Student: Which surface of the target, the phosphomevalonate dehydratase small subunit from Methanococcoides burtonii, does this 78-residue minibinder cover?

Target: MVTIKIECRTIARGVAEGEVLLSEDALSFLGNVDPKTGVVVDPGHAIYGECIRDKILVFPHGKGSTVGSYVIYQLKKNNVSPAAMINIDSEPIVAVGAIISDIPLVDRLDKDPFTIFKNGDRVKVDSTSGFVELMDR

Starting binder: MGWKKTLLEQLEQLKNFEDKFSTLFNLLIGLAFAAKRDGENFSIDEALEEVKENAPEFSGVDLDEVKKAFNEFMEENQ

Predicted complex (target, then binder):
């Protein structure tokens, strides 16, 4: 099996594996995501109607209200959170949410994740060691 | 007391963010809401004392302003 490892910056430690869901739009967890279901419920959002549960969720950064950190915590407690998150550059709202929820989060990948990943790719995020691994299926 | 045991580890993970005020403010809000959901007591005064004693990367932050912002936010978003 041949795997591709991409180095990255650790934001929230942990290890998780799952299918990639790419969002080219920034995410406002308060407003874009239903904390009970994990479904993106804002009709104007690029991934409207998708469920983020157990995904490797890739998006440029968070935005919006500081309550968004708590929405990420609610998602975790409701078992509908992402398995891990990948940002281009994390901002404090998502970073805090990931850290308090024990959801692995990395950013500043050495290769552009929107270029190298496709929806449905299987990816391992090893935030503790600082790399992301595209798995050959 | 779950939030207090992990606060230092979380501050360490956040120490390299550039906007120290926003980073600390978001952390404290997140911890307060998580504690409330978990049935724990959160104390802003105890949290800020831990920051003051143990997080030198945040020493330049006006902690009185953080506390004021925290209290205003919590009153509006209970």
């Amino acid at each position: 099996m041949v795997t591709i490892k991409i180095e990255c910056r650790t934001i929230a430690r942990g290890v998780a594996e799952g299918e990639v869901l790419l969002s080219e739009d920034a995410l406002s967890f308060l407003g874009n995501v239903d904390p009970k279901t994990g479904v993106v419920v804002d009709p104007g959002h690029a991934i409207y109607g998708e469920c983020i549960r157990d995904k490797i969720l890739v998006f440029p950064h968070g935005k919006g209200s500081t309550v968004g950190s708590y929405v990420i915590y609610q998602l975790k407690k409701n078992n509908v959170s992402p398995a891990a998150m990948i940002n281009i550059d994390s901002e404090p709202i998502v970073a805090v949410g990931a850290i308090i929820s024990d959801i692995p989060l990395v950013d500043r990948l050495d290769k552009d994740p929107f270029t190298i990943f496709k929806n449905g790719d299987r990816v391992k995020v090893d935030s503790t060691s600082g790399f992301v691994e595209l798995m050959d299926r | 007391m779950g939030w207090k045991k992990t606060l230092l580890e979380q501050l360490e993970q956040l120490k390299n963010f550039e906007d120290k005020f926003s980073t600390l403010f978001n952390l404290l809000i997140g911890l307060a809401f998580a504690a409330k959901r978990d049935g724990e007591n959160f104390s802003i005064d105890e949290a800020l004392e831990e920051v003051k004693e143990n997080a030198p990367e945040f020493s330049g932050v006006d902690l009185d302003e953080v506390k004021k912002a925290f209290n205003e936010f919590m009153e509006e978003n209970q």

Tutor: The site spans two helical stretches of the target, one carrying T66, V67, S69, Y70 and Y73, the other P92, I93, V96, I99 and I100. This largely nonpolar surface is bordered by the charged R13, K77 and D102. All structures here are computer models, and the effects on binding are predicted from them, not measured.

Student: How does the binder change Q13R, in helix 1, compare with the start?

Tutor: It is predicted to weaken binding. Neither version settles into a reliable position on the target, so contacts cannot explain why. The start remains the incumbent, the best design so far, on which each step builds.

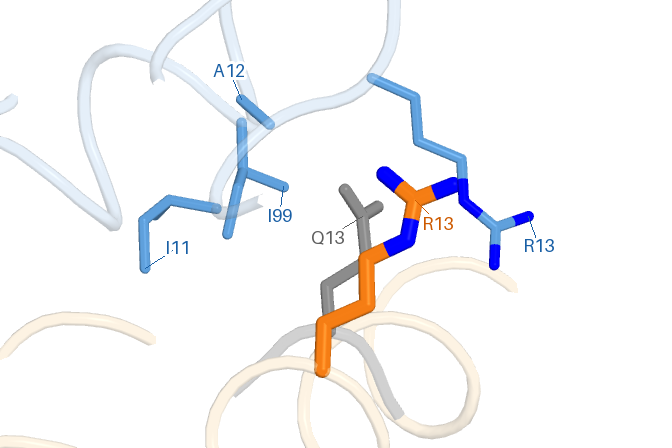
Binder change Q13R is shown near target I11, A12, R13 and I99, with the old side chain gray, the new one orange and target residues blue. In every panel, a dashed line is a polar contact in that particular model; the text goes by what most predictions agree on, which may be fewer bonds.

Student: What about G30A, in helix 2?

Tutor: This is predicted to strengthen binding greatly, and it becomes the incumbent. The binder now has a credible placement, with A30 just brushing target S69, Y70, V96 and I100. Such light contact hardly accounts for so large an effect. Alanine favors a helix more than glycine does, so it may steady helix 2 while fitting a tight space.

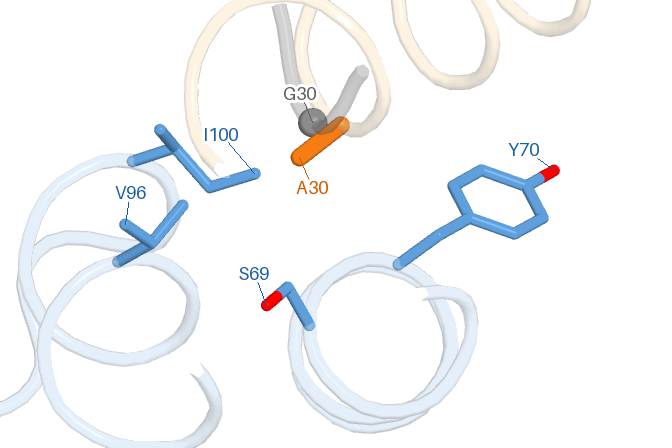
Binder change G30A is shown with target S69, Y70, V96 and I100.

Student: How does Q10R/N26Q fare?

Tutor: The pair is predicted to be slightly beneficial and is carried forward. In helix 1, binder Q10 rests against target I99; R10 also reaches I100 and hydrogen bonds to its backbone. In helix 2, binder N26 lies against target T66, P92 and V96; the longer Q26 adds I93 and hydrogen bonds to S69 and the T66 backbone. Binder L14 loses target A95. Extra reach may help, but neither change can take the credit alone.

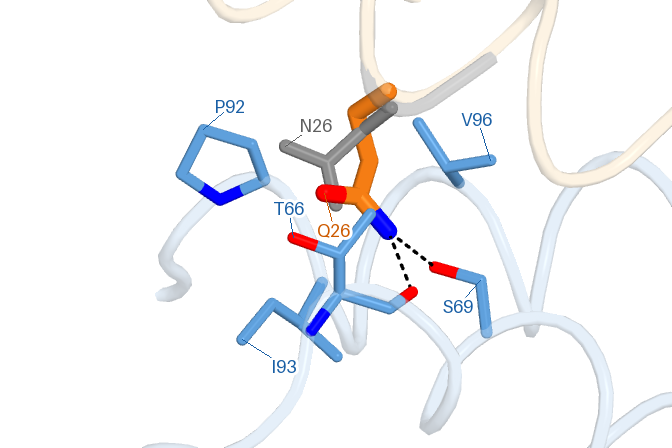
Binder change N26Q is shown with target T66, S69, P92, I93 and V96.

Student: And R10Q/Q26V?

Tutor: That step is predicted to be strongly deleterious, so the incumbent stays. Binder Q10 keeps target I99 but loses both the packing and the hydrogen bond with I100. Binder V26 keeps the packing partners of Q26, but its side chain cannot hydrogen bond. A salt bridge from binder E9 to target R13 also disappears. This step alone cannot say which loss matters.

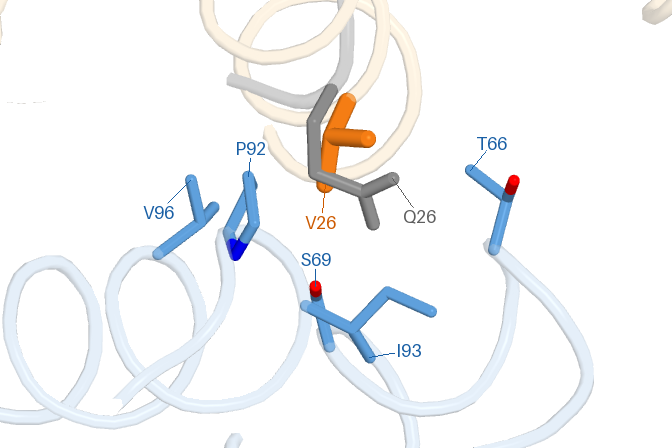
Binder change Q26V, part of R10Q/Q26V, is shown with target T66, S69, P92, I93 and V96.

Student: What does Q26V do by itself?

Tutor: It is predicted to strengthen binding slightly, and V26 joins the incumbent. Valine gives up the hydrogen bonds yet still sits against target T66, P92, I93 and V96, a mostly nonpolar patch that plausibly suits it. This points to R10Q as the costly change in the previous step, at least alongside V26.

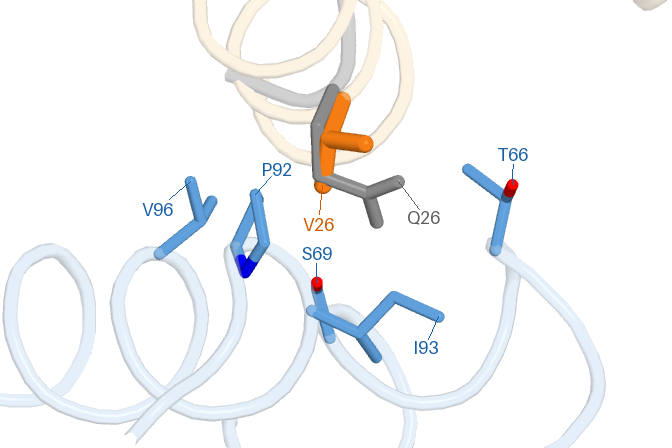
Binder change Q26V is shown with target T66, S69, P92, I93 and V96.

Student: What happens with E9K, in helix 1?

Tutor: A slight weakening of binding is predicted, so E9 stays. Neither residue holds a lasting target contact in this comparison. Binder R10 loses its hydrogen bond to target I100 and binder Q13 lets go of target R13, while binder L14 and F25 pick up target A95 and T66, respectively. The charge reversal may act indirectly, by shifting how helix 1 sits.

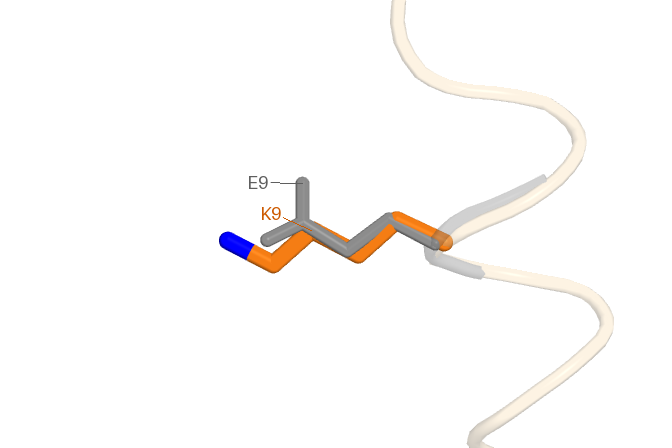
Binder change E9K is shown, with no target residue near enough to draw.

Student: How about F33Y/R37H, in helix 2?

Tutor: Together they are predicted to be neutral and are not kept. Either ring at binder position 33 leans on target Y70. Binder H37 still touches target Y70 and K77, and avoids placing arginine's positive charge beside that lysine, but it loses Y73. The salt bridge from binder E12 to target R13 goes too, so gains and losses may cancel.

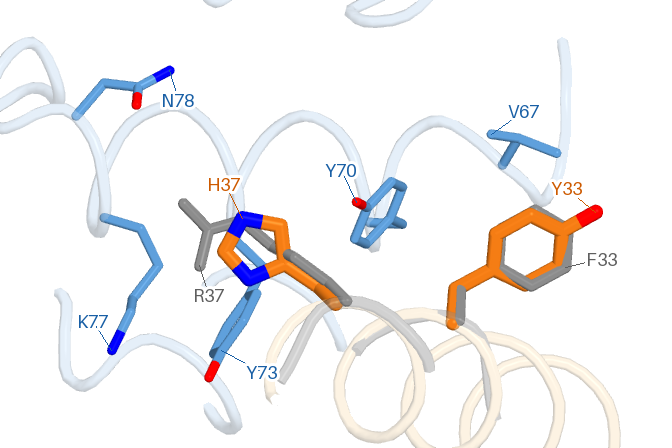
Binder changes F33Y/R37H are shown with target V67, Y70, Y73, K77 and N78.

Student: What follows from F73I, in helix 4?

Tutor: It is predicted to be deleterious, and the incumbent stands. Binder F73 lies against target T66 and V67, whereas isoleucine only grazes T66. Binder V26 loses target I93, binder I29 loses target T66, and binder Q13 loses its hydrogen bond to target R13. New packing of binder A30 and A34 on target S69 and Y70 apparently does not compensate. Isoleucine's branching near the backbone may fit poorly here.

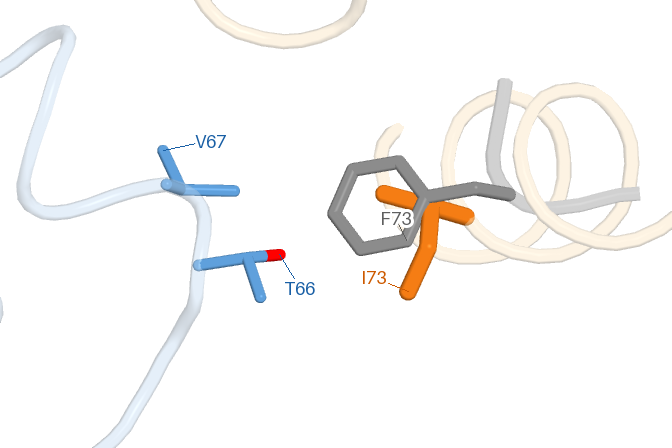
Binder change F73I is shown with target T66 and V67.

Student: And N16P/F33M?

Tutor: A slight benefit is predicted, and both enter the incumbent. In a binder loop, N16 has no stable partner, while P16 lightly touches target R9. Flexible M33 keeps phenylalanine's contact with target Y70 and adds V67. Binder R10 leaves target I100 for a hydrogen bond to the I99 backbone and a salt bridge with D102. Binder T6 gains target I100, and binder V26 loses target P92. A stiffer loop or better packing could be responsible; the pair does not separate them.

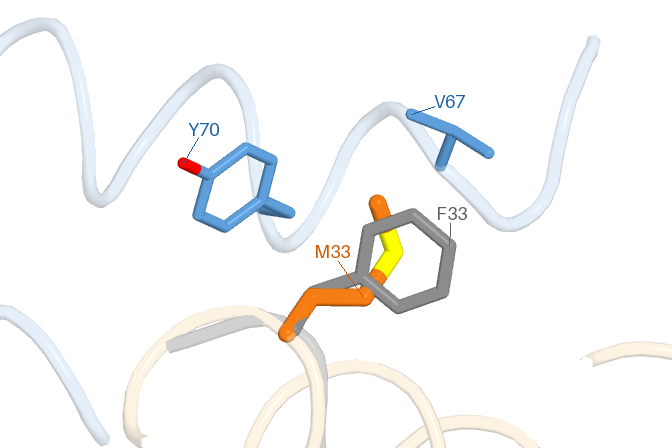
Binder change F33M is shown with target V67 and Y70.

Student: What does R10A/Q13R do?

Tutor: It is predicted to leave binding about the same, so neither is adopted. Binder A10 barely reaches target I99 and loses arginine's hydrogen bond and salt bridge. Binder R13 still lies against target R13 and I99, but loses glutamine's backbone hydrogen bond and brings like charges together. Binder E12 loses its salt bridge, while V26 regains target P92. The contacts do not explain this tolerance, which suggests that arginine at position 10 is not essential.

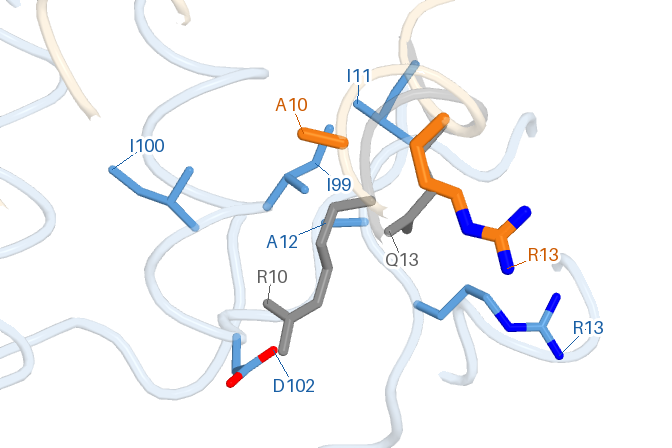
Binder changes R10A/Q13R are shown with target R13, I99, I100 and D102.

Student: How does M1H/F73L compare?

Tutor: This step is predicted to be neutral, and the incumbent is unchanged. At the binder's N terminus, H1 loses methionine's contact with target Y73, and binder L73 only skims target T66 and V67. Binder R10 trades its bonds with target I99 and D102 for contact with I100, which binder T6 releases. Looser packing at position 73 therefore seems insufficient to explain the isoleucine result.

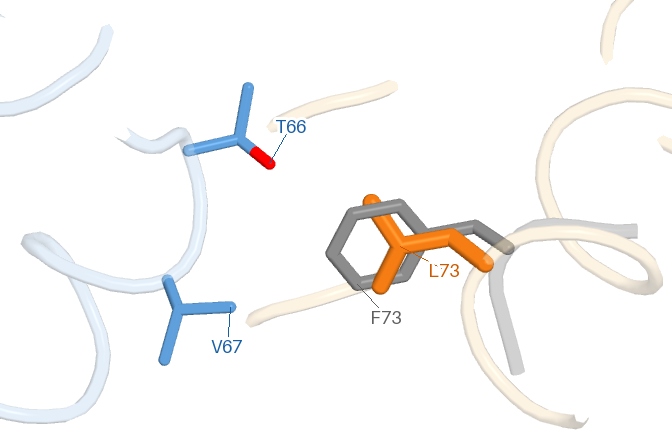
Binder change F73L is shown with target T66 and V67.

Student: What about Q13R alone, on this incumbent?

Tutor: Here it is predicted to be neutral, and Q13 stays. The arginine keeps target I99 but exchanges packing and a hydrogen bond with target R13 for a close approach of like charges. New hydrogen bonds from binder R10 to the target I100 backbone and from binder R37 to target N78 may offset that. The same change ranks worse on the starting design, so context appears to matter.

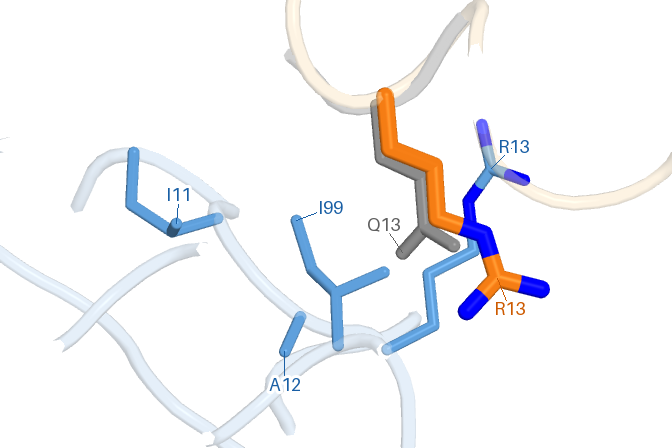
Binder change Q13R is shown with target I11, A12, R13 and I99.

Student: And M33Y?

Tutor: No real effect on binding is predicted, so M33 remains. Tyrosine holds target Y70 and loses V67, while binder V26 recovers target P92. Phenylalanine, methionine and tyrosine all cover Y70, which may be this position's main job.

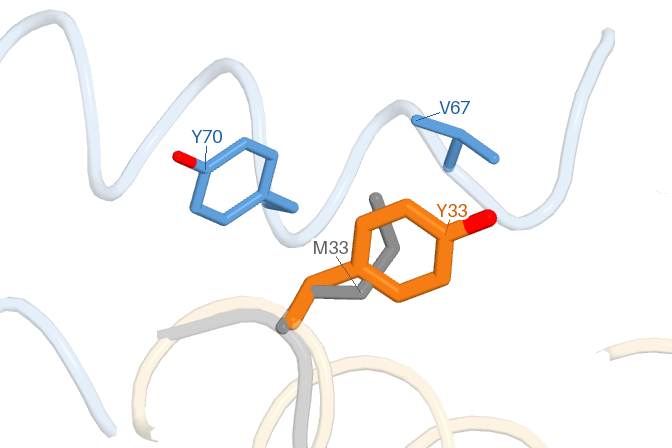
Binder change M33Y is shown with target V67 and Y70.

Student: What comes of E12D/F73H?

Tutor: The pair is predicted to be neutral and is left out. In helix 1, the shorter D12 preserves the salt bridge with target R13. Binder H73 replaces packing on target T66 and V67 with a hydrogen bond to T66, perhaps a fair exchange. Binder R10 and R37 gain hydrogen bonds to target I100 and N78, respectively, and binder T23 meets target P92.

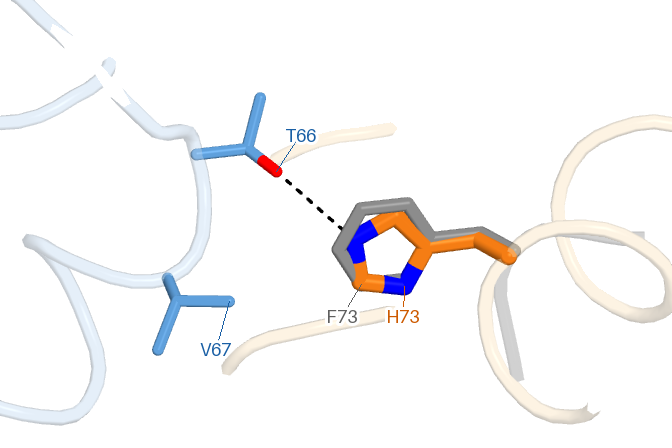
Binder change F73H is shown with target T66 and V67.

Student: Which variant ranks highest overall?

Tutor: The one carrying Q10R/N16P/N26V/G30A/F33M. It is predicted to bind far more strongly than the start, with a confidently modelled interface.

Its sequence: MGWKKTLLERLEQLKPFEDKFSTLFVLLIALAMAAKRDGENFSIDEALEEVKENAPEFSGVDLDEVKKAFNEFMEENQ

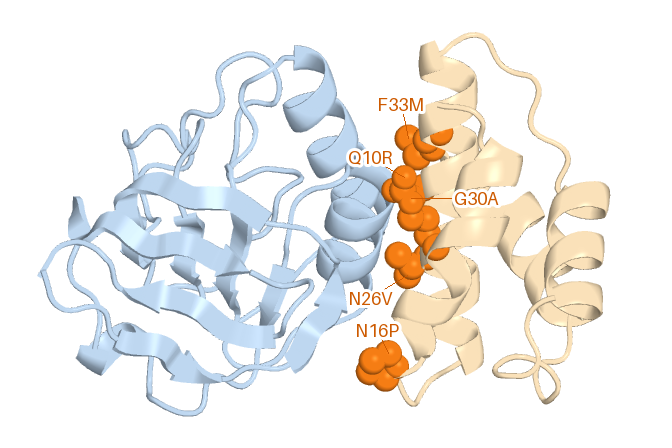
The whole final complex is shown with the target pale blue, the binder pale orange and the side chains that differ from the start as orange spheres.

Student: So what does this target want from a binder?

Tutor: The predictions favor a largely nonpolar face on binder helix 2: above all alanine rather than glycine at 30, then valine at 26 against target T66, I93 and V96, and methionine or an aromatic ring at 33 over target Y70. Binder L14, F17, L27 and I29 extend the packing and D38 hydrogen bonds to target Y73, though no step tests them.

At the rim, the models pair an acidic binder residue 12 with target R13. They favor arginine over glutamine at binder position 10, near target I99 and D102, although alanine is tolerated alongside Q13R. Binder position 73 accepts phenylalanine or, in paired changes, leucine or histidine. The predictions argue against glycine at 30, glutamine at 10 alongside V26, isoleucine at 73 and, more mildly, lysine at 9.